# A nanobody against a DUF3168 domain-containing protein

The target, a DUF3168 domain-containing protein from Alphaproteobacteria: MRELSGDATSVLLRALGRRLGAAEWRIENLASDEWASVTFTGARHAVTLILGGADAAANADRFLDGLEAAEFRLRGHILADIALVQREDGMESVRLRIEALTVEES

The starting nanobody: QVQLQESGGGLVQAGGSLRLSCAASGRGFEILIMGWYRQAPGKERELVATILDDALFSYADSVRGRFTIARDNAKNTVYLQMNSLNPEDTAVYYCNAIVRDFVTGRVYNYWGQGTQVTVSS

Predicted starting complex, target first:
Amino acid sequence: MRELSGDATSVLLRALGRRLGAAEWRIENLASDEWASVTFTGARHAVTLILGGADAAANADRFLDGLEAAEFRLRGHILADIALVQREDGMESVRLRIEALTVEES
Amino acid sequence: QVQLQESGGGLVQAGGSLRLSCAASGRGFEILIMGWYRQAPGKERELVATILDDALFSYADSVRGRFTIARDNAKNTVYLQMNSLNPEDTAVYYCNAIVRDFVTGRVYNYWGQGTQVTVSS
Repeated sequence: MRELSGDATSVLLRALGRRLGAAEWRIENLASDEWASVTFTGARHAVTLILGGADAAANADRFLDGLEAAEFRLRGHILADIALVQREDGMESVRLRIEALTVEES
Repeated sequence: QVQLQESGGGLVQAGGSLRLSCAASGRGFEILIMGWYRQAPGKERELVATILDDALFSYADSVRGRFTIARDNAKNTVYLQMNSLNPEDTAVYYCNAIVRDFVTGRVYNYWGQGTQVTVSS
């Protein structure tokens, strides 16, 4: 089975999904804005994740632990930056707003 | 514009099974994520399952082990196999897709009209 190369949004979502593992999660919102310069092509991403279930807060803590220093494999792209922008805790849910910057590998 | 059409709902006895399908139609888009949500009377819509591909998916704890989500990218269709149904699974089931518009590059959320699943005791 061949790993499919995708655009920046798809490869980012796959990497986030792998990091979430067996947690109950869903994507509430997703925005990606592509940019290009003479030298670089990349994208800015805003992803809103909802973690659910009784373990939502613990799973959010594990997901966020070391997030900004994590090594993400983004086939065909480089993750230049990723950060938690906002976290909102509910009774059995946690909303995480994540922002990321990707650059295409030439 | 994307349209989502669910099918496969109906009335089933407790312990039974149903298979839901949702086909996405339209042009000029790439489907990034598909999923199933449900809403019982008087309750908020809740996640059932979501899928990026055959290796990356998530289930609500309440359905894990009983429901299986699968996606056929060639047909832009998502399926939900629901086994060991109980009356608490009674709800309207909604298909969801997060898509990317080829022209603008923007990402949009689309919802189906829903299909009723009723599980009798």

The site combined a helical surface of the target, running from R2 to R18, with a short loop and a strand extending from W25 to S32. Residues are numbered sequentially along each chain, not by an antibody scheme.

All structures and effects described here came from computation, not experiment. Each variant was compared with the parent sequence, meaning the best design up to that point, and substitutions always refer to the binder.

## The CDR loops along the helical surface

We begin with I to V at position 33, L to T at 56, R to Y at 100 and V to G at 103. I33 had rested on target L13 and I27, and L56 on R14, G17 and R18. R100 had formed a salt bridge with target D7 and a hydrogen bond with T9, while V103 had no stable partner.

The combination was predicted to be highly advantageous and became the parent sequence. Y100 lay against target G6 and hydrogen-bonded to the backbone of R2, T56 met G17 and W25, and V33 only grazed its neighbours. An aromatic ring may suit the flat patch that a glycine leaves on a helix, but no single substitution could be credited.

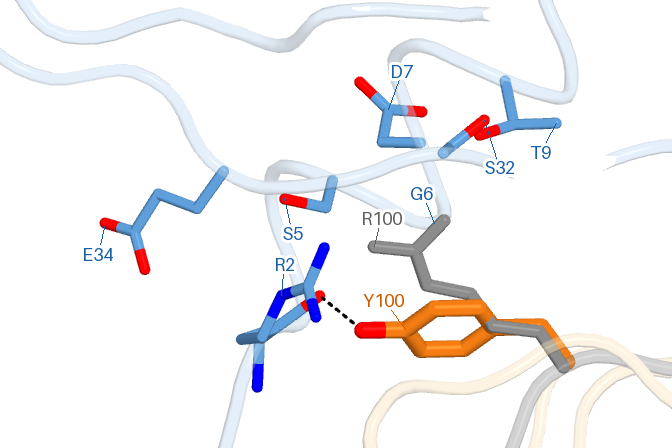
R to Y at position 100 near target R2, G6, D7 and T9, with the old side chain gray, the new one orange and target residues blue. Dashes in these pictures mark polar contacts in a single prediction; only those that persist from model to model count as bonds in the text.

Next came L to W at position 52, where the leucine sat against target L13 and W25. This variant ranked far worse, and no reliable binding pose emerged. The indole was probably too large for a hydrophobic space that leucine already filled.

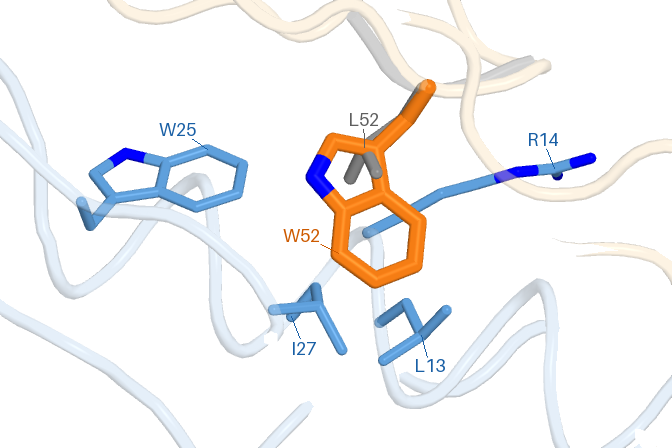
L to W at position 52, overlaid on the parent pose beside target L13, R14, W25 and I27.

Another variant paired D to E at position 53 with F to W at 102. D53 had hydrogen-bonded to target S10 and formed a salt bridge with R14, and F102 had touched M1. The pair was predicted to be very damaging. W102 still reached M1 and E53 kept the hydrogen bond, but the salt bridge disappeared. The extra methylene may have misplaced the carboxylate, although the tryptophan could share the blame.

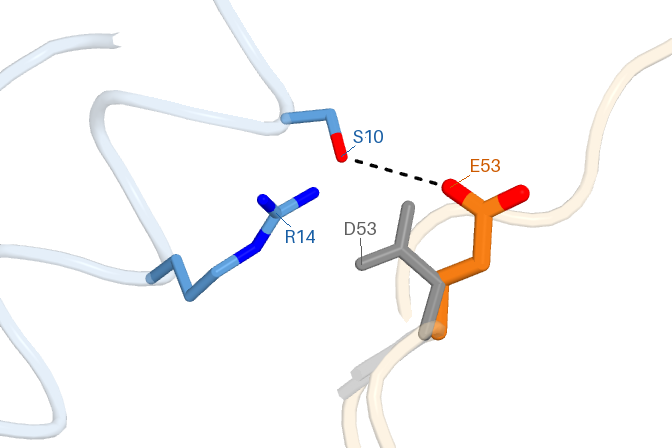
D to E at position 53, with target S10 and R14.

In CDR1, E to R at position 30 replaced an acid that hydrogen-bonded to target S10. The substitution was predicted to be helpful and was carried forward. R30 lay on target G6 and D7 and formed a salt bridge with D7, despite approaching the positive R14. Binder G103 also gained a backbone hydrogen bond to target R2. E30 had been close to D7 in the starting model, so relief of that repulsion may have mattered as much as the new bridge.

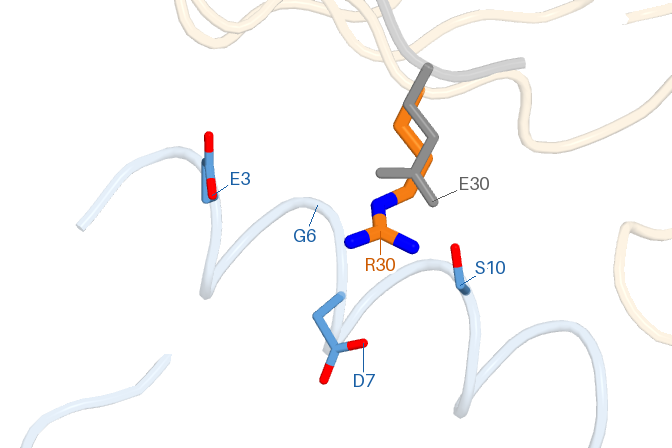
E to R at position 30, with target G6, D7 and S10.

## CDR2 and its neighbours across helix and strand

Four CDR2 residues then changed together: L to F at position 52, D to L at 54, S to G at 58 and Y to M at 59. L52 had contacted target L13 and W25, and D54 had lain against R14 while pairing with R18. S58 had hydrogen-bonded to the backbone of target A23 and W25, and Y59 had brushed E24.

The result ranked far worse and could not be placed confidently on the target. Crowding at position 52 and removal of the acid and the hydroxyl were all plausible causes.

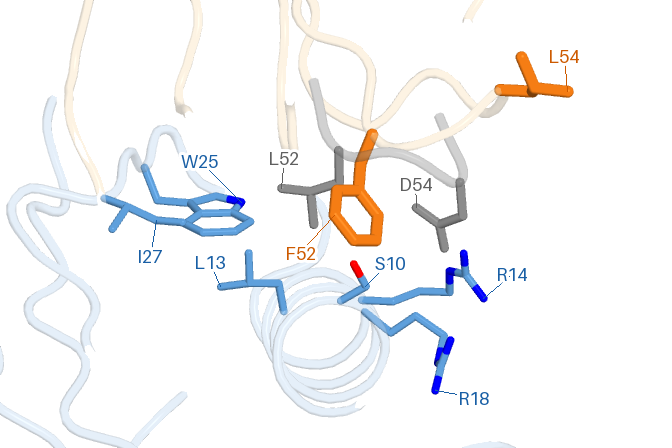
L to F at position 52 and D to L at 54, with target L13, R14, R18 and W25.

What about L to I at position 32, where the leucine leaned on target T9 and S10? This was predicted to be strongly harmful. I32 kept T9 and exchanged S10 for L13, which hardly explained so large an effect. Perhaps branching nearer the backbone disturbed the shape of the loop.

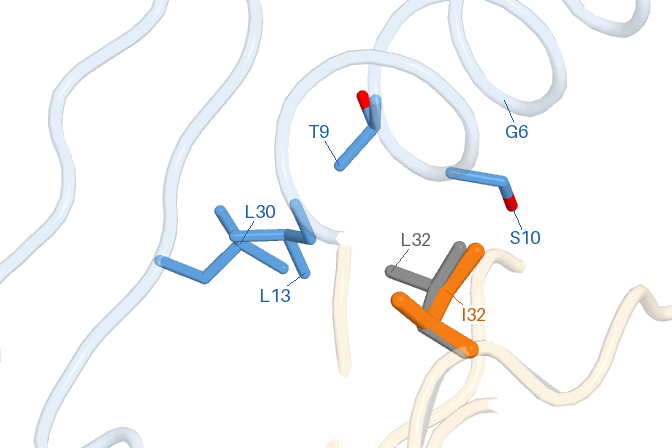
L to I at position 32, with target T9, S10 and L13.

G to S at position 103 altered a residue whose backbone hydrogen-bonded to target R2. It was predicted to be tolerated, with no clear gain, so the parent sequence kept glycine. The bond survived, as one might expect when it does not involve the side chain.

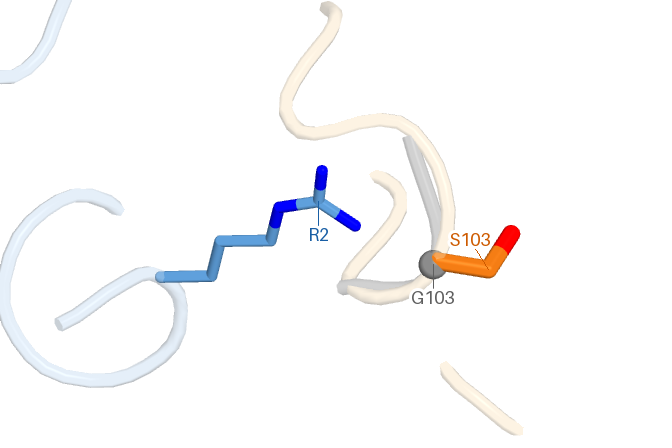
G to S at position 103, with target R2.

The following variant combined D to W at positions 53 and 54, T to W at 104 and V to L at 107. The aspartates had formed salt bridges with target R14 and R18, T104 had skimmed R2, and V107 had rested on L30. It ranked far worse, with no dependable pose. Exchanging both acids for bulky rings probably cost the charge match with the helix, though the CDR3 substitutions may have contributed.

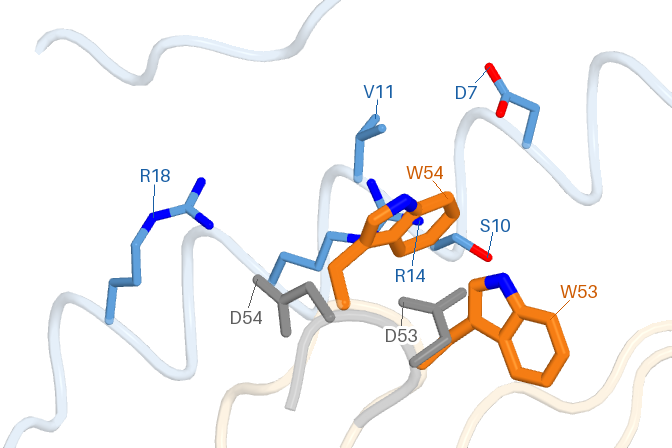
D to W at positions 53 and 54, overlaid on the parent pose near target S10, R14 and R18.

## CDR3 and the surrounding contacts

F to L at position 102 came together with V to I at 107. F102 had contacted target E3 and made a backbone hydrogen bond to R2, while V107 had touched L30. The pair was predicted to be advantageous, and both entered the parent sequence. L102 kept E3 without the hydrogen bond, and I107 reached A31 as well as L30. Isoleucine's extra carbon may have covered the strand more fully, but neither substitution was tested alone.

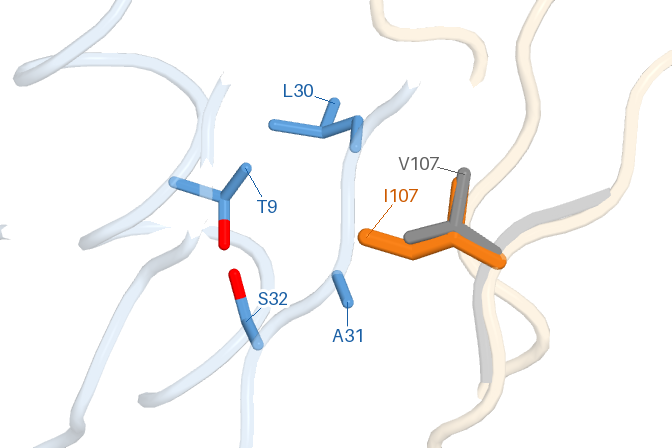
V to I at position 107, with target L30, A31 and S32.

Then came V to Y at position 33, D to E at 54, T to W at 56 and G to E at 105. V33 had grazed target L13 and I27, D54 had paired with R18, T56 had sat on G17, and G105 had brushed R2 and S32.

This set was predicted to be severely damaging. Y33 gained contacts with target W25 and I27, and W56 with R14 and R18. However, E54 lost its partners, E105 approached the negative target E34, and binder R30 left G6 and D7. The added packing apparently could not offset the poorer charge pairing.

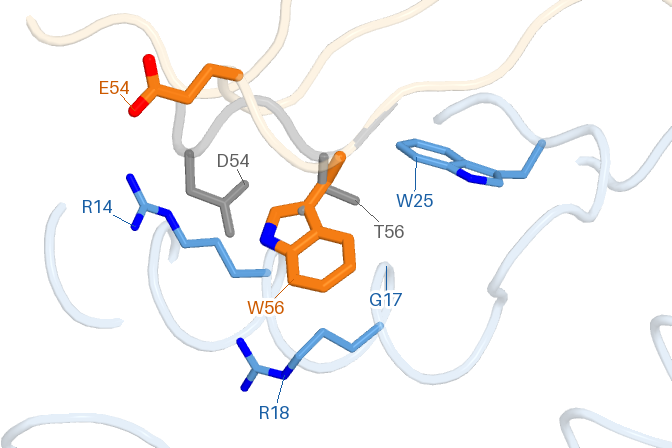
T to W at position 56 and D to E at 54, with target R14, G17, R18 and W25.

A further variant carried L to H at position 32, S to N at 58, Y to H at 100 and G to Q at 105. L32 had contacted target T9 and S10, and S58 the backbone of A23 and W25. Y100 had covered target R2, S5 and G6, with G105 just touching R2 and S32.

It ranked much worse. H32 gained a hydrogen bond to target S10, but N58 lost the one to A23, H100 merely grazed D7, and Q105 found no partner. Binder L102 also left target E3, suggesting a loosened hold on the start of the helix.

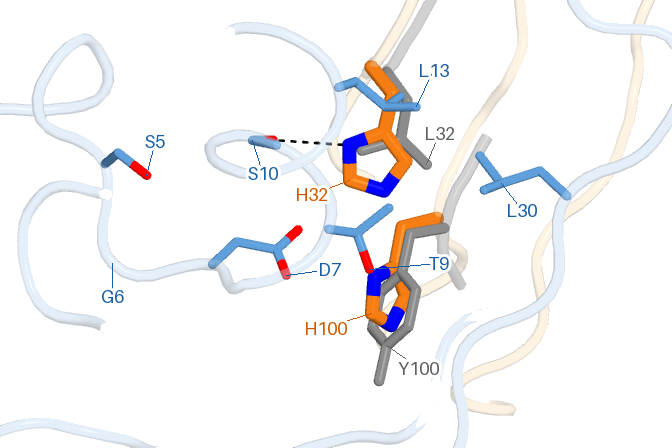
L to H at position 32 and Y to H at 100, with target S5, G6, D7, T9, S10 and L13.

Now consider R to I at position 30, I to Y at 98, Y to R at 100 and G to V at 103. R30 had lain on target G6 and D7, I98 on I27, and Y100 on R2, S5 and G6. G103 had bonded to R2 through its backbone.

Together they were predicted to be harmless but no better, and the parent sequence stayed. I30 still touched target D7, while V103 lost R2. R100 paired with target D7 and hydrogen-bonded to T9 and S32, and Y98 spread over I27, N29 and L30, bonding to the backbone of E28. Gains toward the strand seemed to balance the losses around R2.

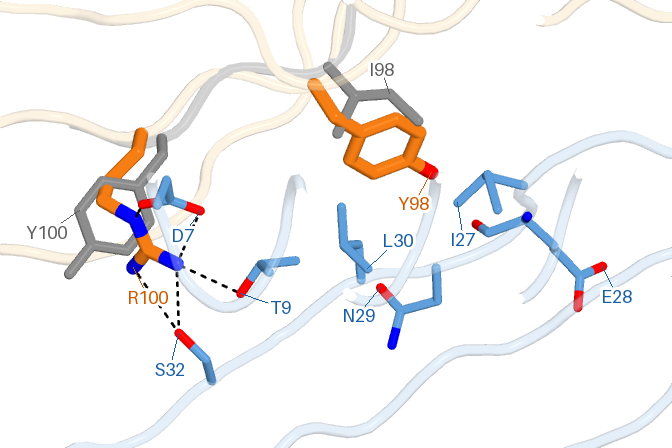
Y to R at position 100 and I to Y at 98, with target D7, T9, I27, E28, N29, L30 and S32.

R to S at position 30 was also tried with G to V at 103, changing the residues that met target G6 and D7, and R2, respectively. The variant ranked about level and was not adopted. S30 made no lasting contact, while V103 kept the backbone bond. The earlier gain at position 30 therefore probably owed more to removing glutamate than to adding arginine.

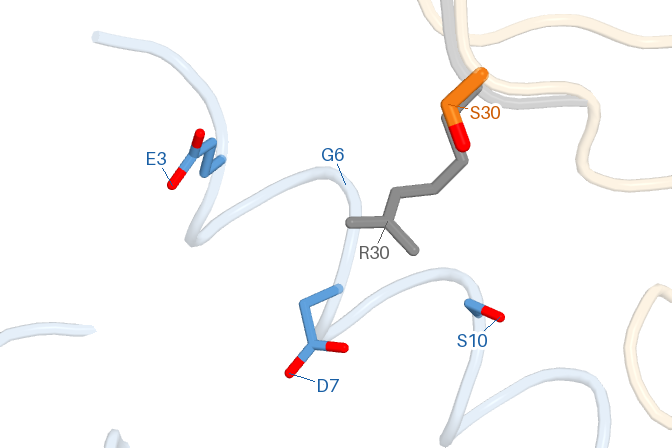
R to S at position 30, with target G6, D7 and S10.

## Around target L13, R14 and W25

V to E at position 33 accompanied D to R at 53. V33 had lightly touched target L13 and I27, and D53 had engaged S10 and R14. The prediction was that the pair was very harmful, and it gave no trustworthy pose. An acid beside hydrophobic residues and an arginine facing another arginine were both likely liabilities.

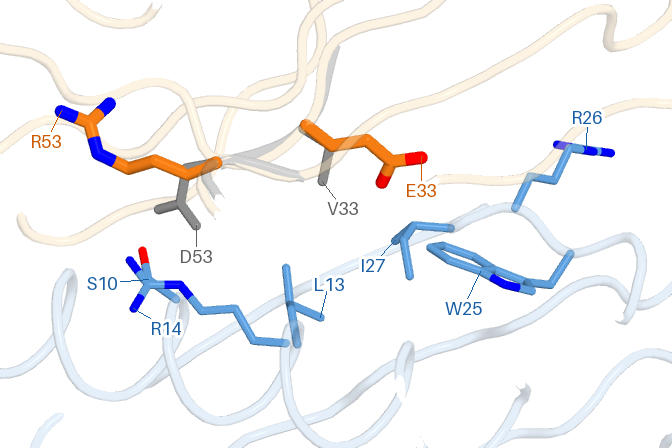
V to E at position 33 and D to R at 53, overlaid on the parent pose near target S10, L13, R14 and I27.

T to R at position 56 changed the residue resting on target G17. It ranked far worse, leaving the pose uncertain. A long, positive side chain probably fitted badly so near target R14 and R18.

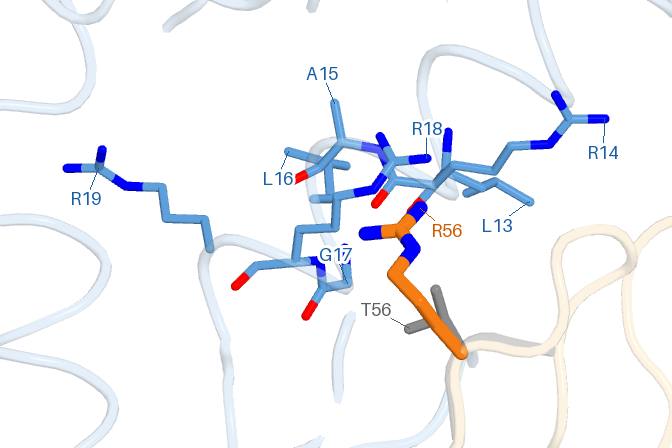
T to R at position 56, overlaid on the parent pose near target R14, G17 and R18.

Another set comprised L to F at position 32, V to L at 33, Y to A at 100 and G to N at 105. L32 had met target T9 and S10, and Y100 had covered R2, S5 and G6. V33 had only skimmed target L13 and I27, as G105 had R2 and S32. The set was predicted to be highly damaging and yielded no convincing complex. Crowding in CDR1 and loss of the tyrosine ring could each have contributed.

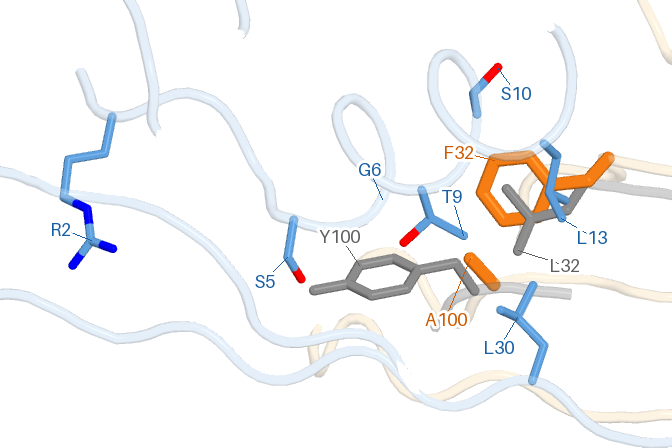
L to F at position 32 and Y to A at 100, with target R2, S5, G6, T9 and S10.

D to E at position 53 returned, this time with S to H at 58. D53 had held target S10 and R14, and S58 the backbone of A23 and W25. This variant ranked far below the parent sequence, without a reliable pose. Both positions may need short side chains to place their polar groups, though the two effects were not separated.

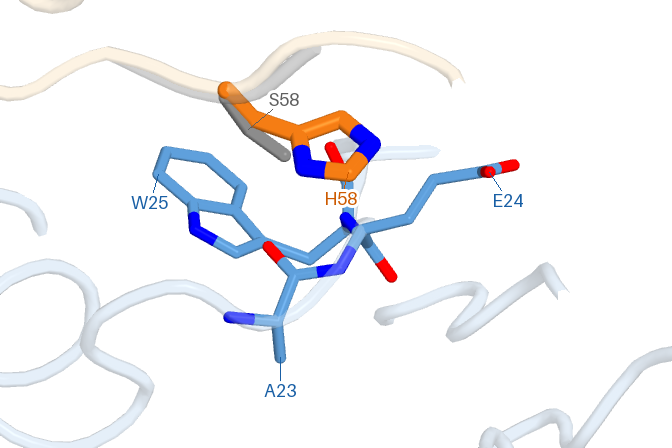
S to H at position 58, overlaid on the parent pose beside target A23, E24 and W25.

L to F at position 52 was combined with Y to G at 59, G to R at 105 and I to M at 107. L52 had contacted target L13 and W25, and I107 had contacted L30 and A31. Y59 had grazed target E24, and G105 had grazed R2 and S32. The combination was predicted to be strongly harmful, and no pose could be trusted. This agreed with the other aromatic substitutions at position 52, without proving that phenylalanine was responsible.

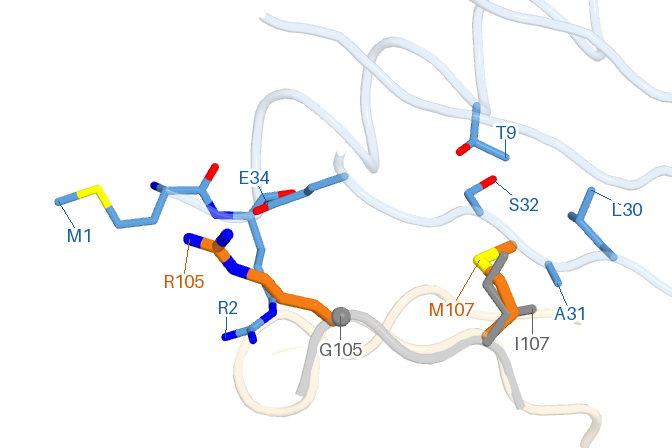
I to M at position 107 and G to R at 105, overlaid on the parent pose near target R2, L30, A31 and S32.

## The complete interface

The best design overall: QVQLQESGGGLVQAGGSLRLSCAASGRGFRILVMGWYRQAPGKERELVATILDDATFSYADSVRGRFTIARDNAKNTVYLQMNSLNPEDTAVYYCNAIVYDLGTGRIYNYWGQGTQVTVSS

It ranked far better than the start and had a confidently predicted interface. Its substitutions were E to R at position 30, I to V at 33, L to T at 56, R to Y at 100, F to L at 102, V to G at 103 and V to I at 107.

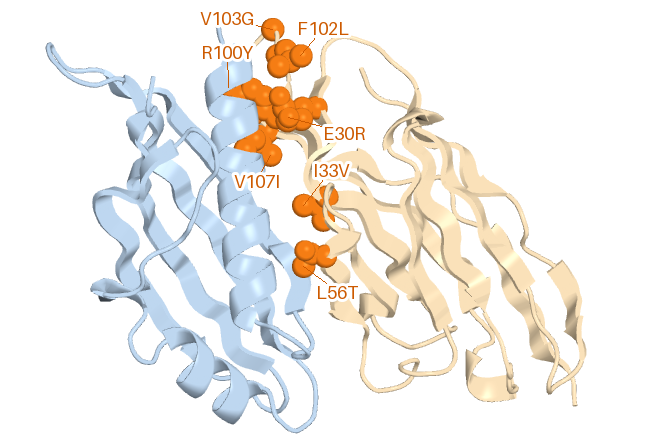
The final complex, with the target pale blue, the binder pale orange and side chains that differ from the start as orange spheres.

So what did this target want? The predictions favored leucine at binder position 32, against target T9 and S10, and at 52, against L13 and W25. They favored short acids at 53 and 54 facing target R14 and R18, and a small, uncharged residue at 56 over G17. Serine at 58 suited the target backbone at A23 and W25, while the untested framework residues Y37, L47, D61 and R64 met the stretch from A22 to R26.

In CDR3, the favored design placed tyrosine at 100 over the start of the helix and aliphatic side chains at 102 and 107 against target E3, L30 and A31. Arginine at 100 was a comparable option in a variant that also had tyrosine at 98. Positions 30 and 103 were more permissive.

The predictions argued most directly against glutamate at 30, isoleucine at 32, tryptophan at 52 and arginine at 56. Lengthening or removing the two aspartates also looked unfavorable, although that evidence came only from combined substitutions.